# Reshaping a minibinder against FliJ

The target is the flagellar export protein FliJ from Vibrio ostreicida: MEEKWLAVEKFHKLEQKKRDIMSTQLESMRKKQATASLHLDQLSVLKGQMKPKPLQSNGVGLHREAFINCSRVDQMLGKMILHQEQEQALMEAECLSLTHQLATKYKRVKILETP

The starting design is a 94-residue minibinder: MSSFDDEEADRIVEEILDKVEKNPDNIDDAVKKVVDELKDLAKSNGFSPDILEILLKILEKLILSLLEKMANSKNKDKWRKFLKDLIRAFVEAL

Modelled complex:
């Protein structure tokens, strides 16, 4: 009788510790998600600033080269933004999966707490 | 996209991973050195230094973020692929 009660108590504490660890992991992932969202915003702002300007008609090669470089930087930023959007989608999927697992663990702990 | 750009991206990714493995306590410095090499490559391709400075700072942070995810994730291959794709996007624009 007493050994069965101690085993149930030990199991219950172990499940609570697993839940706490998983909750900490979720919090860490949400912080990383916020950081990734900040980087995406920075890239989007920079891309808005890098729109190519028309060539000036004065014929100076330096003006033409500056326009070409702005256009190449704009294209590079577009590819990086697309990559960051894909990364965010993956991170969101992982966060949703962990959130679901955590919700399932809360249901298990509540059942065990009900005598 | 040429096979040369893909091979160059692979080389740069392996360089990042090698430098990180050799200096695990100072990943920031290893990544900064690789980003400085990318800056030199872009300058030799005619990119403006002022525009590159901001872009490369963001790139440095993105690489560090991906390396952290690789270290802490069971899906290391997935995050390694994202790192390679990020480097390839930069190289392809050069």
């Amino acid at each position: 009788m007493e050994e069965k009660w101690l085993a149930v108590e030990k199991f219950h504490k172990l499940e609570q510790k697993k839940r706490d660890i998983m909750s900490t992991q979720l919090e860490s992932m949400r912080k990383k998600q916020a950081t990734a969202s900040l980087h995406l915003d920075q890239l989007s702002v920079l891309k808005g600033q890098m729109k190519p300007k028309p060539l000036q008609s004065n014929g100076v090669g330096l003006h033409r080269e500056a326009f070409i470089n702005c256009s190449r930087v704009d294209q590079m930023l577009g590819k990086m933004i697309l990559h960051q959007e894909q990364e965010q989608a993956l991170m969101e999927a992982e966060c949703l999966s962990l959130t679901h697992q955590l919700a399932t663990k809360y249901k298990r702990v509540k059942i065990l707490e009900t005598p | 996209m040429s096979s040369f750009d893909d091979e160059e991206a692979d080389r740069i990714v392996e360089e990042i991973l090698d430098k990180v493995e050799k200096n695990p306590d100072n990943i920031d410095d290893a990544v900064k050195k690789v980003v400085d090499e990318l800056k030199d490559l872009a300058k030799s391709n005619g990119f403006s230094p002022d525009i590159l400075e901001i872009l490369l700072k963001i790139l440095e942070k993105l690489i560090l973020s991906l390396l952290e995810k690789m270290a802490n994730s069971k899906n290391k291959d997935k995050w390694r692929k994202f790192l390679k794709d990020l480097i390839r996007a930069f190289v392809e624009a050069l």

The site is helical, with FliJ's Lys32, His39, Leu43 and Leu46 along one stretch and its residues Asn69 to Glu94 along another. The binder meets it mainly with helices 3 and 4 and nearby loops. Every structure and binding effect here is a computed prediction, and none has been measured.

Each round makes one or more substitutions in the current lead, the best binder so far.

## The contact faces of helices 3 and 4

What happens with leucine 55 to aspartate, leucine 62 to methionine, glutamate 68 to glutamine and lysine 78 to histidine? Leu55 rests on FliJ's Met76, Leu77 and Met80, Leu62 on its His39 and Gln84, and Glu68 on its Lys32. Lys78 meets the target's Leu90 and forms a salt bridge with its Glu94.

Predicted affinity falls, and no reliable binding pose emerges. Burying aspartate's charge among greasy side chains is a plausible cost, though any of the four could contribute.

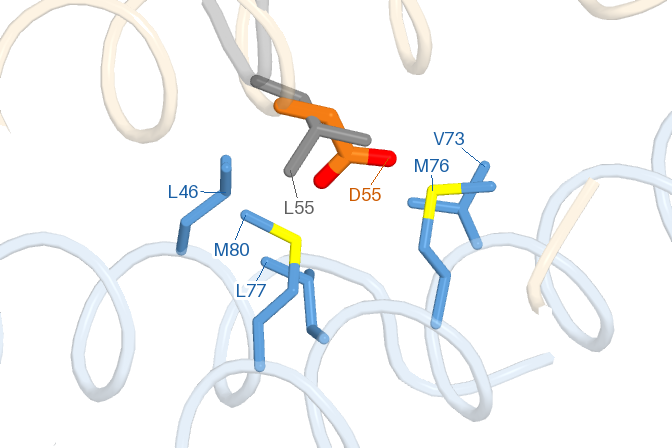
Leucine 55 to aspartate, overlaid on the earlier pose near FliJ's Met76, Leu77 and Met80, with the old side chain gray, the new one orange and target residues blue. The close-ups each come from a single predicted structure, whose polar contacts are dashed; a bond that most other predictions lack is treated as absent in the text.

How does leucine 66 to phenylalanine fare? Leu66 only grazes the target's His83 and Glu87.

The substitution is predicted to be damaging, leaving the binder's placement uncertain. Light contact need not mean spare room, and the rigid ring may not fit.

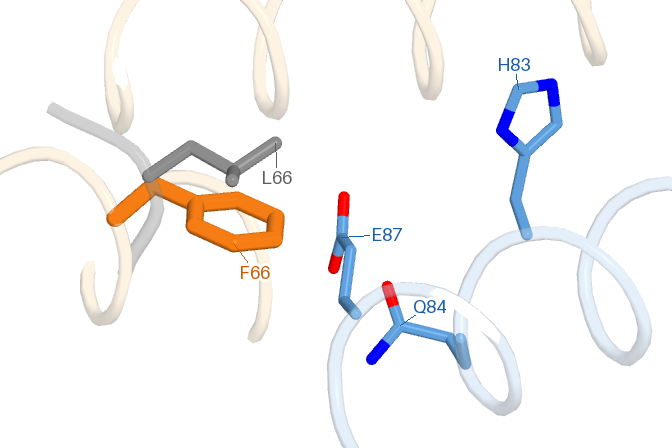
Leucine 66 to phenylalanine, beside FliJ's His83, Gln84 and Glu87.

What about leucine 59 to phenylalanine, leucine 62 to alanine, phenylalanine 90 to methionine and alanine 93 to isoleucine? Leu59 touches FliJ's Met80, Leu62 its His39 and Gln84, and both Phe90 and Ala93 its Met76.

The modelled interaction gets weaker, with no dependable pose. All four remain nonpolar, which suggests that shape matters as well as greasiness.

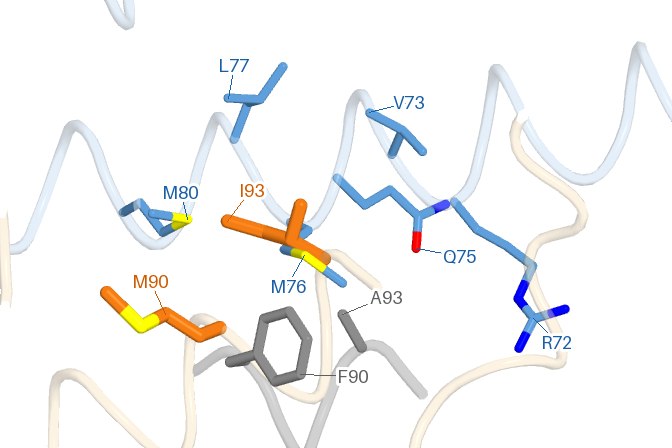
Alanine 93 to isoleucine and phenylalanine 90 to methionine, overlaid on the earlier pose near FliJ's Met76 and Met80.

Where do phenylalanine 82 to leucine and leucine 94 to glutamine take the design? Phe82 lies against the target's His83, Gln86, Glu87 and Leu90, with a backbone hydrogen bond to His83. The backbone of Leu94, the binder's terminal residue, bonds to FliJ's Arg72.

The pair is inferior by the score. Without a trustworthy pose, the contacts cannot show which change is responsible.

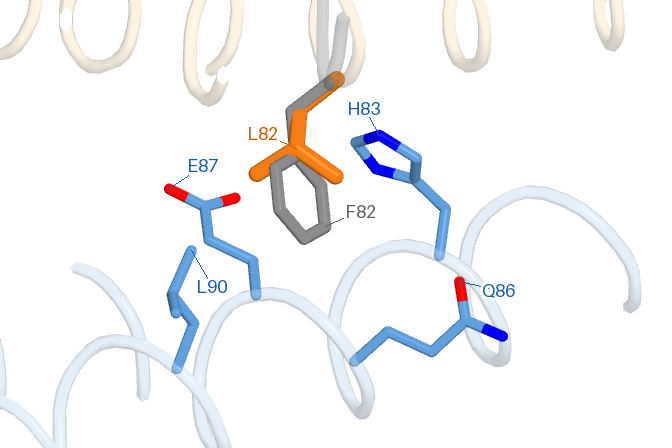
Phenylalanine 82 to leucine, overlaid on the earlier pose by FliJ's His83, Gln86, Glu87 and Leu90.

What follows from isoleucine 51 to serine, leucine 55 to isoleucine, leucine 86 to glutamine and alanine 93 to isoleucine? On the target, Ile51 covers Val73, Leu55 covers Met76, Leu77 and Met80, Leu86 meets Met80 and His83, and Ala93 meets Met76.

Predicted affinity decreases, and the complex is no longer clearly defined. Serine and glutamine put polar groups against a largely oily surface, a possible but unisolated cause.

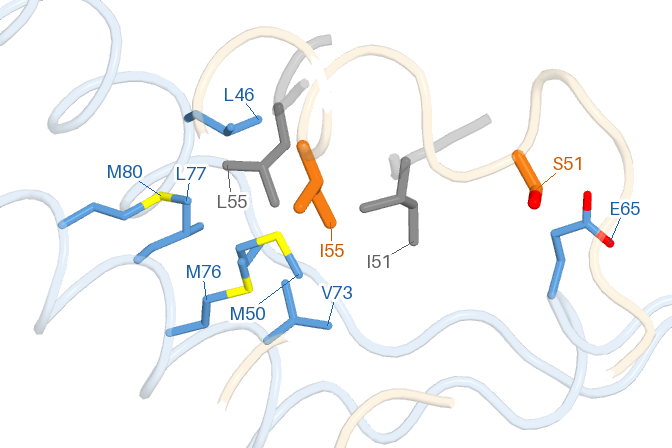
Leucine 55 to isoleucine and isoleucine 51 to serine, near FliJ's Leu46, Met50, Val73 and Leu77.

How do leucine 62 to isoleucine and phenylalanine 82 to alanine work together? Leu62 sits against FliJ's His39 and Gln84, while the Phe82 ring spans its His83, Gln86, Glu87 and Leu90.

Predicted affinity rises, and this becomes the current lead. Ile62 keeps both partners, while Ala82 keeps the backbone bond to the target's His83 but gives up the ring's packing. Removing bulk may let the helices settle more comfortably, although neither change is tested alone.

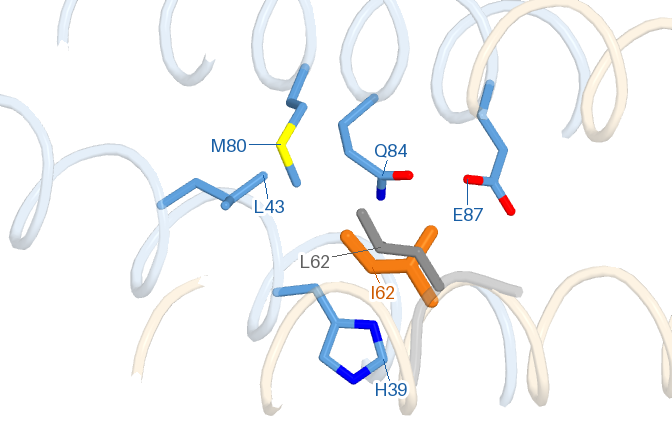
Leucine 62 to isoleucine, among FliJ's His39, Leu43 and Gln84.

## Along helix 3

What do glutamate 68 to tyrosine and asparagine 72 to leucine do? In the current lead, both original residues just brush the target's Lys32.

The modelled interaction gets weaker. Tyr68 finds no lasting partner and Leu72 remains marginal, so the added hydrophobic surface apparently buys nothing, while a negative charge near the lysine is lost.

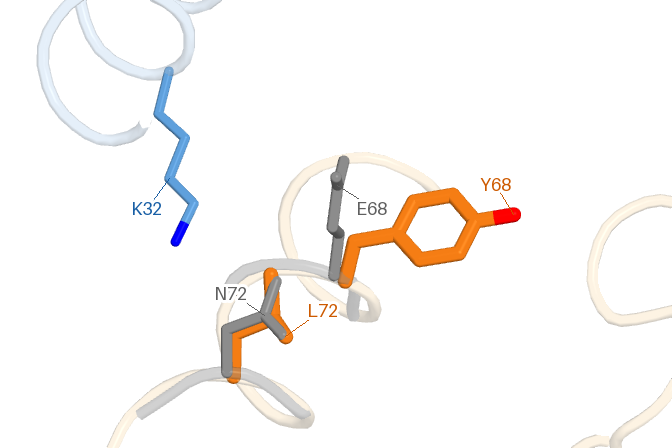
Asparagine 72 to leucine and glutamate 68 to tyrosine, near FliJ's Lys32.

What is the effect of isoleucine 58 to methionine? Ile58 nestles against FliJ's Gln42 and Leu43.

Predicted affinity falls, and the binder has no convincing placement. A long, flexible chain may fill this spot less well than a compact, branched one.

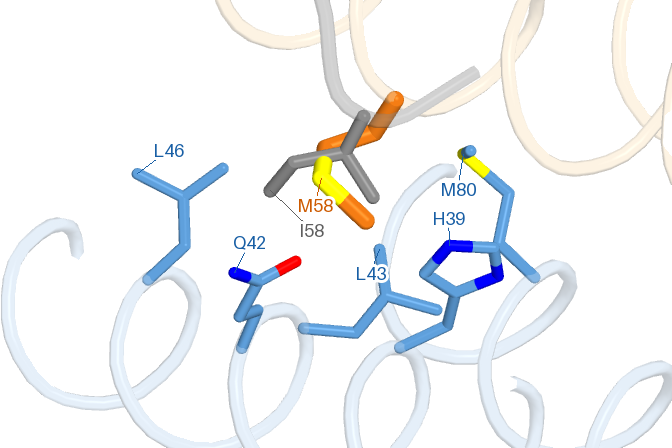
Isoleucine 58 to methionine, beside FliJ's Gln42, Leu43 and Leu46.

How does the design respond to leucine 55 to valine with lysine 61 to proline? Leu55 reaches the target's Met76, Leu77 and Met80, and Lys61 leans on its His39.

The combination is predicted to be damaging and yields no reliable pose. Valine shortens a well-connected side chain and proline can bend a helix, but this round cannot separate the two effects.

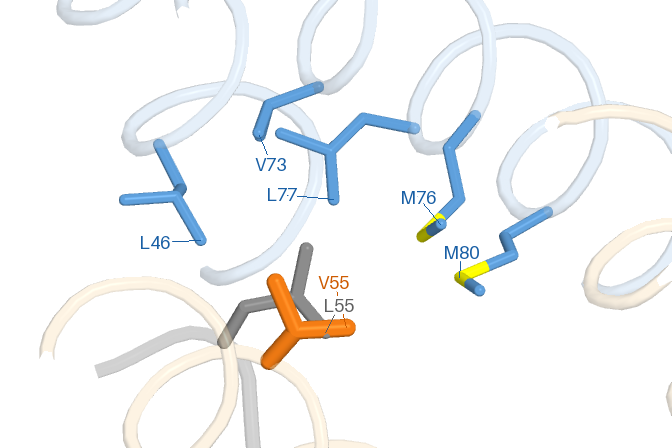
Leucine 55 to valine, facing FliJ's Met76, Leu77 and Met80.

## Around the target's Arg72 and Met76

Does leucine 94 to isoleucine make a difference? Leu94 bonds to FliJ's Arg72 through its backbone.

The variant is inferior by the score, and its pose is uncertain. A backbone bond should survive this swap, so the contacts do not explain the result.

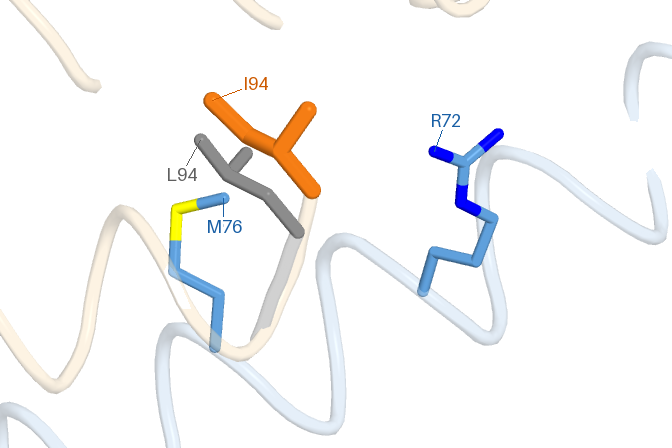
Leucine 94 to isoleucine, next to FliJ's Arg72 and Met76.

What comes of phenylalanine 47 to arginine? From the loop before helix 3, Phe47 presses on the target's Arg72, Val73 and Met76.

Predicted affinity decreases sharply, with no credible pose. The likely trouble is a positive charge placed on a nonpolar patch, right beside FliJ's own arginine.

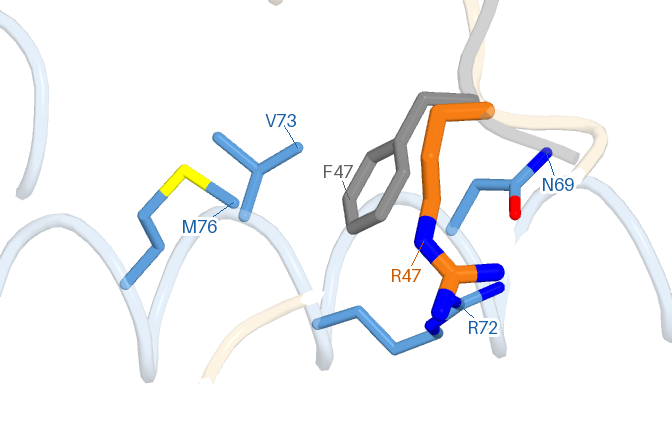
Phenylalanine 47 to arginine, overlaid on the earlier pose near FliJ's Arg72, Val73 and Met76.

And alanine 93 to asparagine? Ala93, at the end of helix 4, touches FliJ's Met76.

This is predicted to be advantageous and joins the current lead. Asn93 reaches the target's Gln75 as well as Met76, and its small amide probably suits this partly polar rim. The binder's Asp85, Phe90 and Glu92 gain packing against FliJ's His83, Met80 and Lys79, respectively. In exchange, Leu59 loosens from Met80, Lys78 loses its salt bridge and Ala82 its backbone bond.

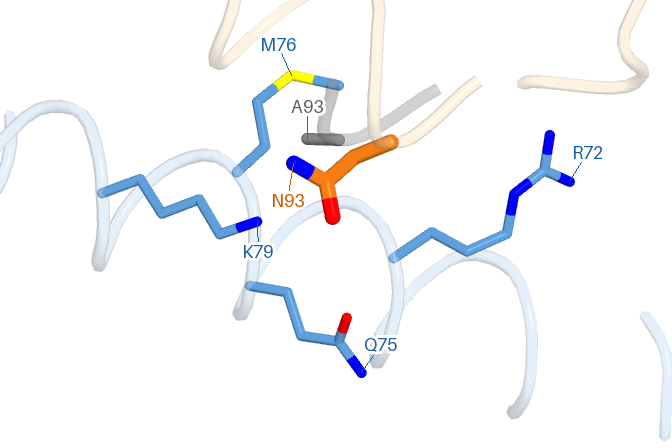
Alanine 93 to asparagine, beside FliJ's Gln75 and Met76.

## The middle of the site and its flanks

How much does isoleucine 58 to valine matter? The methyl group being removed belongs to a side chain resting on FliJ's Gln42 and Leu43.

The modelled interaction gets weaker, even though Val58 keeps both partners and the binder's Lys78 regains its salt bridge to the target's Glu94. With methionine also scoring lower, isoleucine seems to offer the best size and shape of the three.

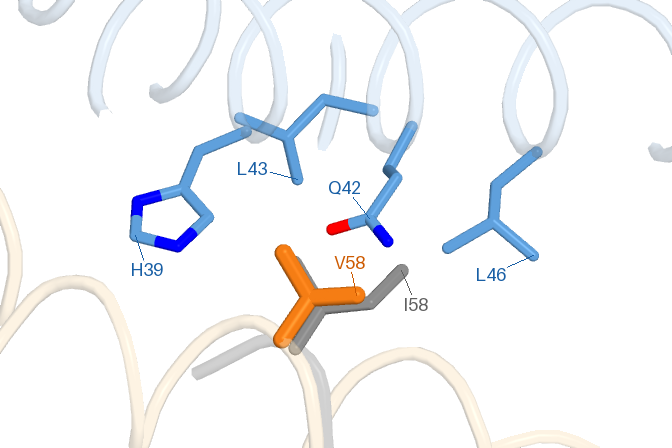
Isoleucine 58 to valine, against FliJ's Gln42 and Leu43.

What does alanine 89 to isoleucine bring? Ala89 sits against the target's Lys79.

It is predicted to be tolerated, with essentially no change, and is not carried forward. Ile89 adds contacts with FliJ's Met80 and His83, and Ala82 recovers its backbone bond. However, the binder's Asp85 leaves His83, and its Glu92 loses both packing and a salt bridge with Lys79. The gains and losses appear to cancel.

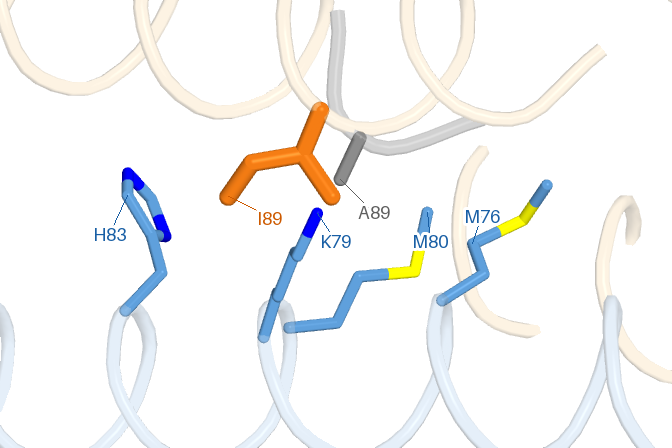
Alanine 89 to isoleucine, among FliJ's Lys79, Met80 and His83.

What about leucine 55 to glutamate, glutamate 68 to valine, asparagine 72 to serine and alanine 89 to serine? Leu55 now contacts FliJ's Leu46, Leu77 and Met80. Glu68 and Asn72 skim its Lys32, and Ala89 meets its Lys79.

Predicted affinity falls steeply, and no dependable pose remains. A buried acid at position 55 is again a suspect, though it never appears alone.

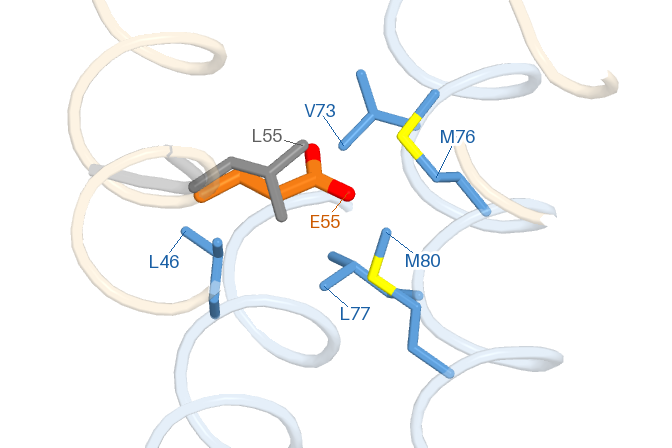
Leucine 55 to glutamate, overlaid on the earlier pose near FliJ's Leu46, Leu77 and Met80.

How do glycine 46 to valine and isoleucine 62 to histidine fare? The Gly46 backbone bonds to the target's Asn69, and Ile62 fits against its His39, Leu43 and Gln84.

The pair is far inferior by the score, with the binder's position unresolved. Valine may resist a loop shape that glycine adopts easily, or histidine may be too bulky and polar for its slot.

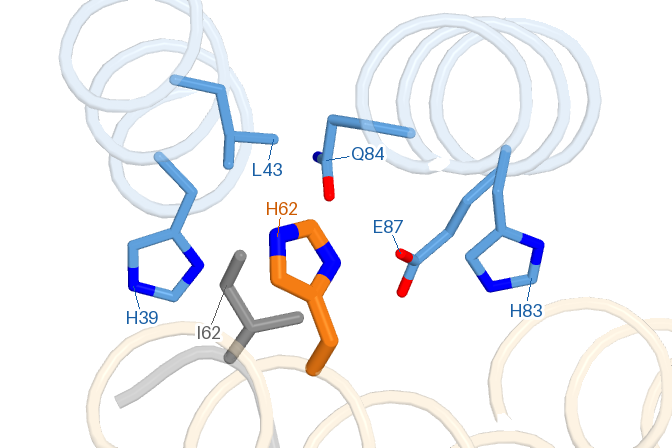
Isoleucine 62 to histidine, near FliJ's His39, Leu43 and Gln84.

What results from asparagine 45 to glutamine, leucine 59 to methionine, lysine 69 to alanine and phenylalanine 90 to leucine? Asn45 makes a backbone bond to FliJ's Arg72, Leu59 grazes its Met80, and Phe90 covers its Met76 and Met80. Lys69 touches the target's Lys32 and Met91 and forms a salt bridge with its Glu87.

The modelled interaction gets much weaker. Gln45 and Leu90 keep their predecessors' partners, and Met59 packs against Met80. Ala69, however, retains only a faint touch on Lys32, and the binder's Glu92 loses packing on Lys79. The missing lysine is the most visible loss, though not a proven cause.

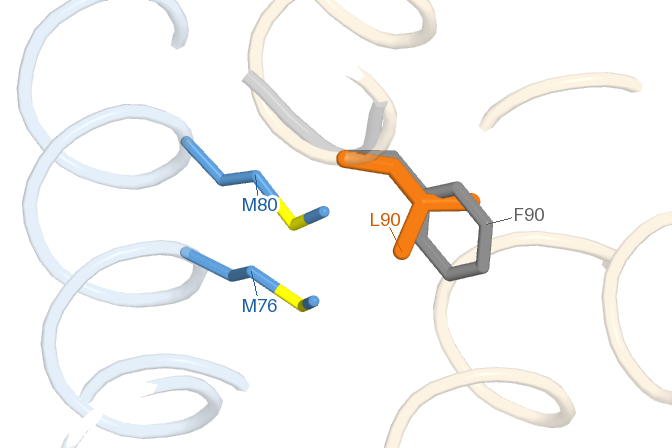
Phenylalanine 90 to leucine, against FliJ's Met76 and Met80.

What happens with phenylalanine 47 to leucine, isoleucine 54 to lysine, lysine 61 to proline and serine 65 to glutamine? Phe47 lies on the target's Arg72, Val73 and Met76, and Ile54 on its Leu46. Lys61 rests on its His39, which Ser65 only brushes.

Predicted affinity increases, and all four enter the current lead. Leu47 stays nonpolar against FliJ's Asn69 and Val73, and Lys54 still meets its Leu46, probably using its hydrocarbon stem. Pro61 hardly reaches His39, yet proline here is evidently compatible with an improved prediction. Gln65 hydrogen bonds to the backbone of the target's Lys32 and packs on its Met91, a plausible benefit of longer reach.

Elsewhere, the binder's Ile58 gains contact with Leu46, Leu59 regains Met80, and Lys69 pairs with Glu94. Its Gly46 loses the bond to Asn69, while Leu55 leaves Leu77 and Ile62 leaves Gln84. No single substitution can take the credit.

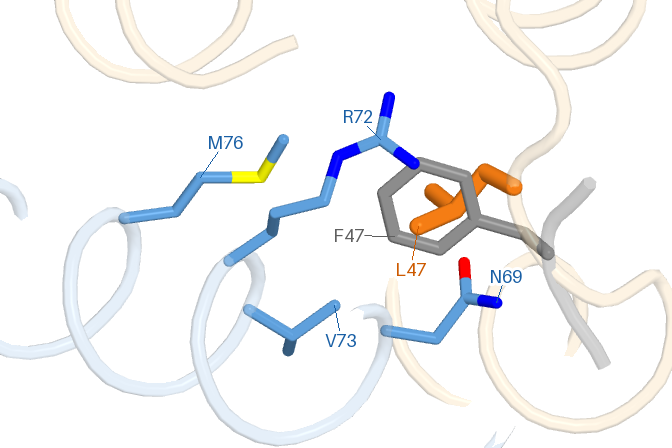
Phenylalanine 47 to leucine, near FliJ's Asn69, Arg72, Val73 and Met76.

## What FliJ asks of a binder

This last variant is the best overall, far superior to the start by the score and with a confidently predicted interface. It carries Leu47, Lys54, Pro61, Ile62, Gln65, Ala82 and Asn93: MSSFDDEEADRIVEEILDKVEKNPDNIDDAVKKVVDELKDLAKSNGLSPDILEKLLKILEPIILQLLEKMANSKNKDKWRKALKDLIRAFVENL

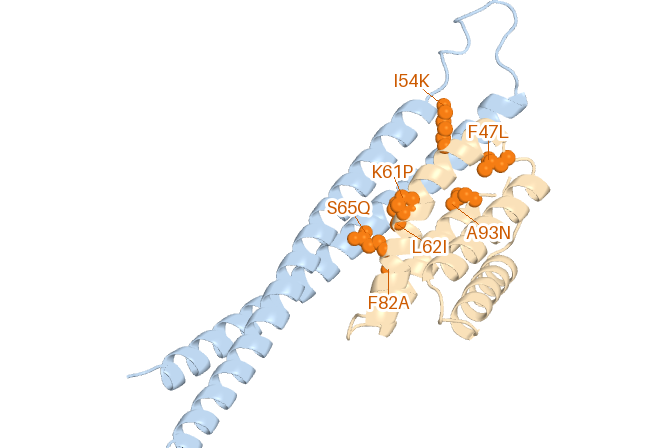
The final complex, with FliJ pale blue, the binder pale orange and side chains that differ from the start shown as orange spheres.

The predictions favor a closely fitted nonpolar core. The binder's Leu47 and Ile51 cover FliJ's Val73, while Leu55, Ile58 and Ile62 line its stretch from His39 to Leu46. The binder's Leu59, Leu86 and Phe90 gather around the target's Met80, and its unchanged Trp79 spans Glu87, Leu90, Met91 and Glu94. Single substitutions support keeping isoleucine at binder position 58 and leucine at 66 and 94.

At the rim, the predictions favor polar side chains with partners in reach: Asn93 by FliJ's Gln75, Gln65 at its Lys32 backbone, and salt bridges from Lys69 to its Glu94 and from Glu92 to its Lys79. A small residue at binder position 82 is sufficient, at least alongside Ile62.

They disfavor arginine at binder position 47 and a phenylalanine ring at 66. On the weaker evidence of combined substitutions, it is also best to avoid acids at 55, stripping the lysine from 69, and adding greasy side chains at 68 and 72, where they find little to pack against.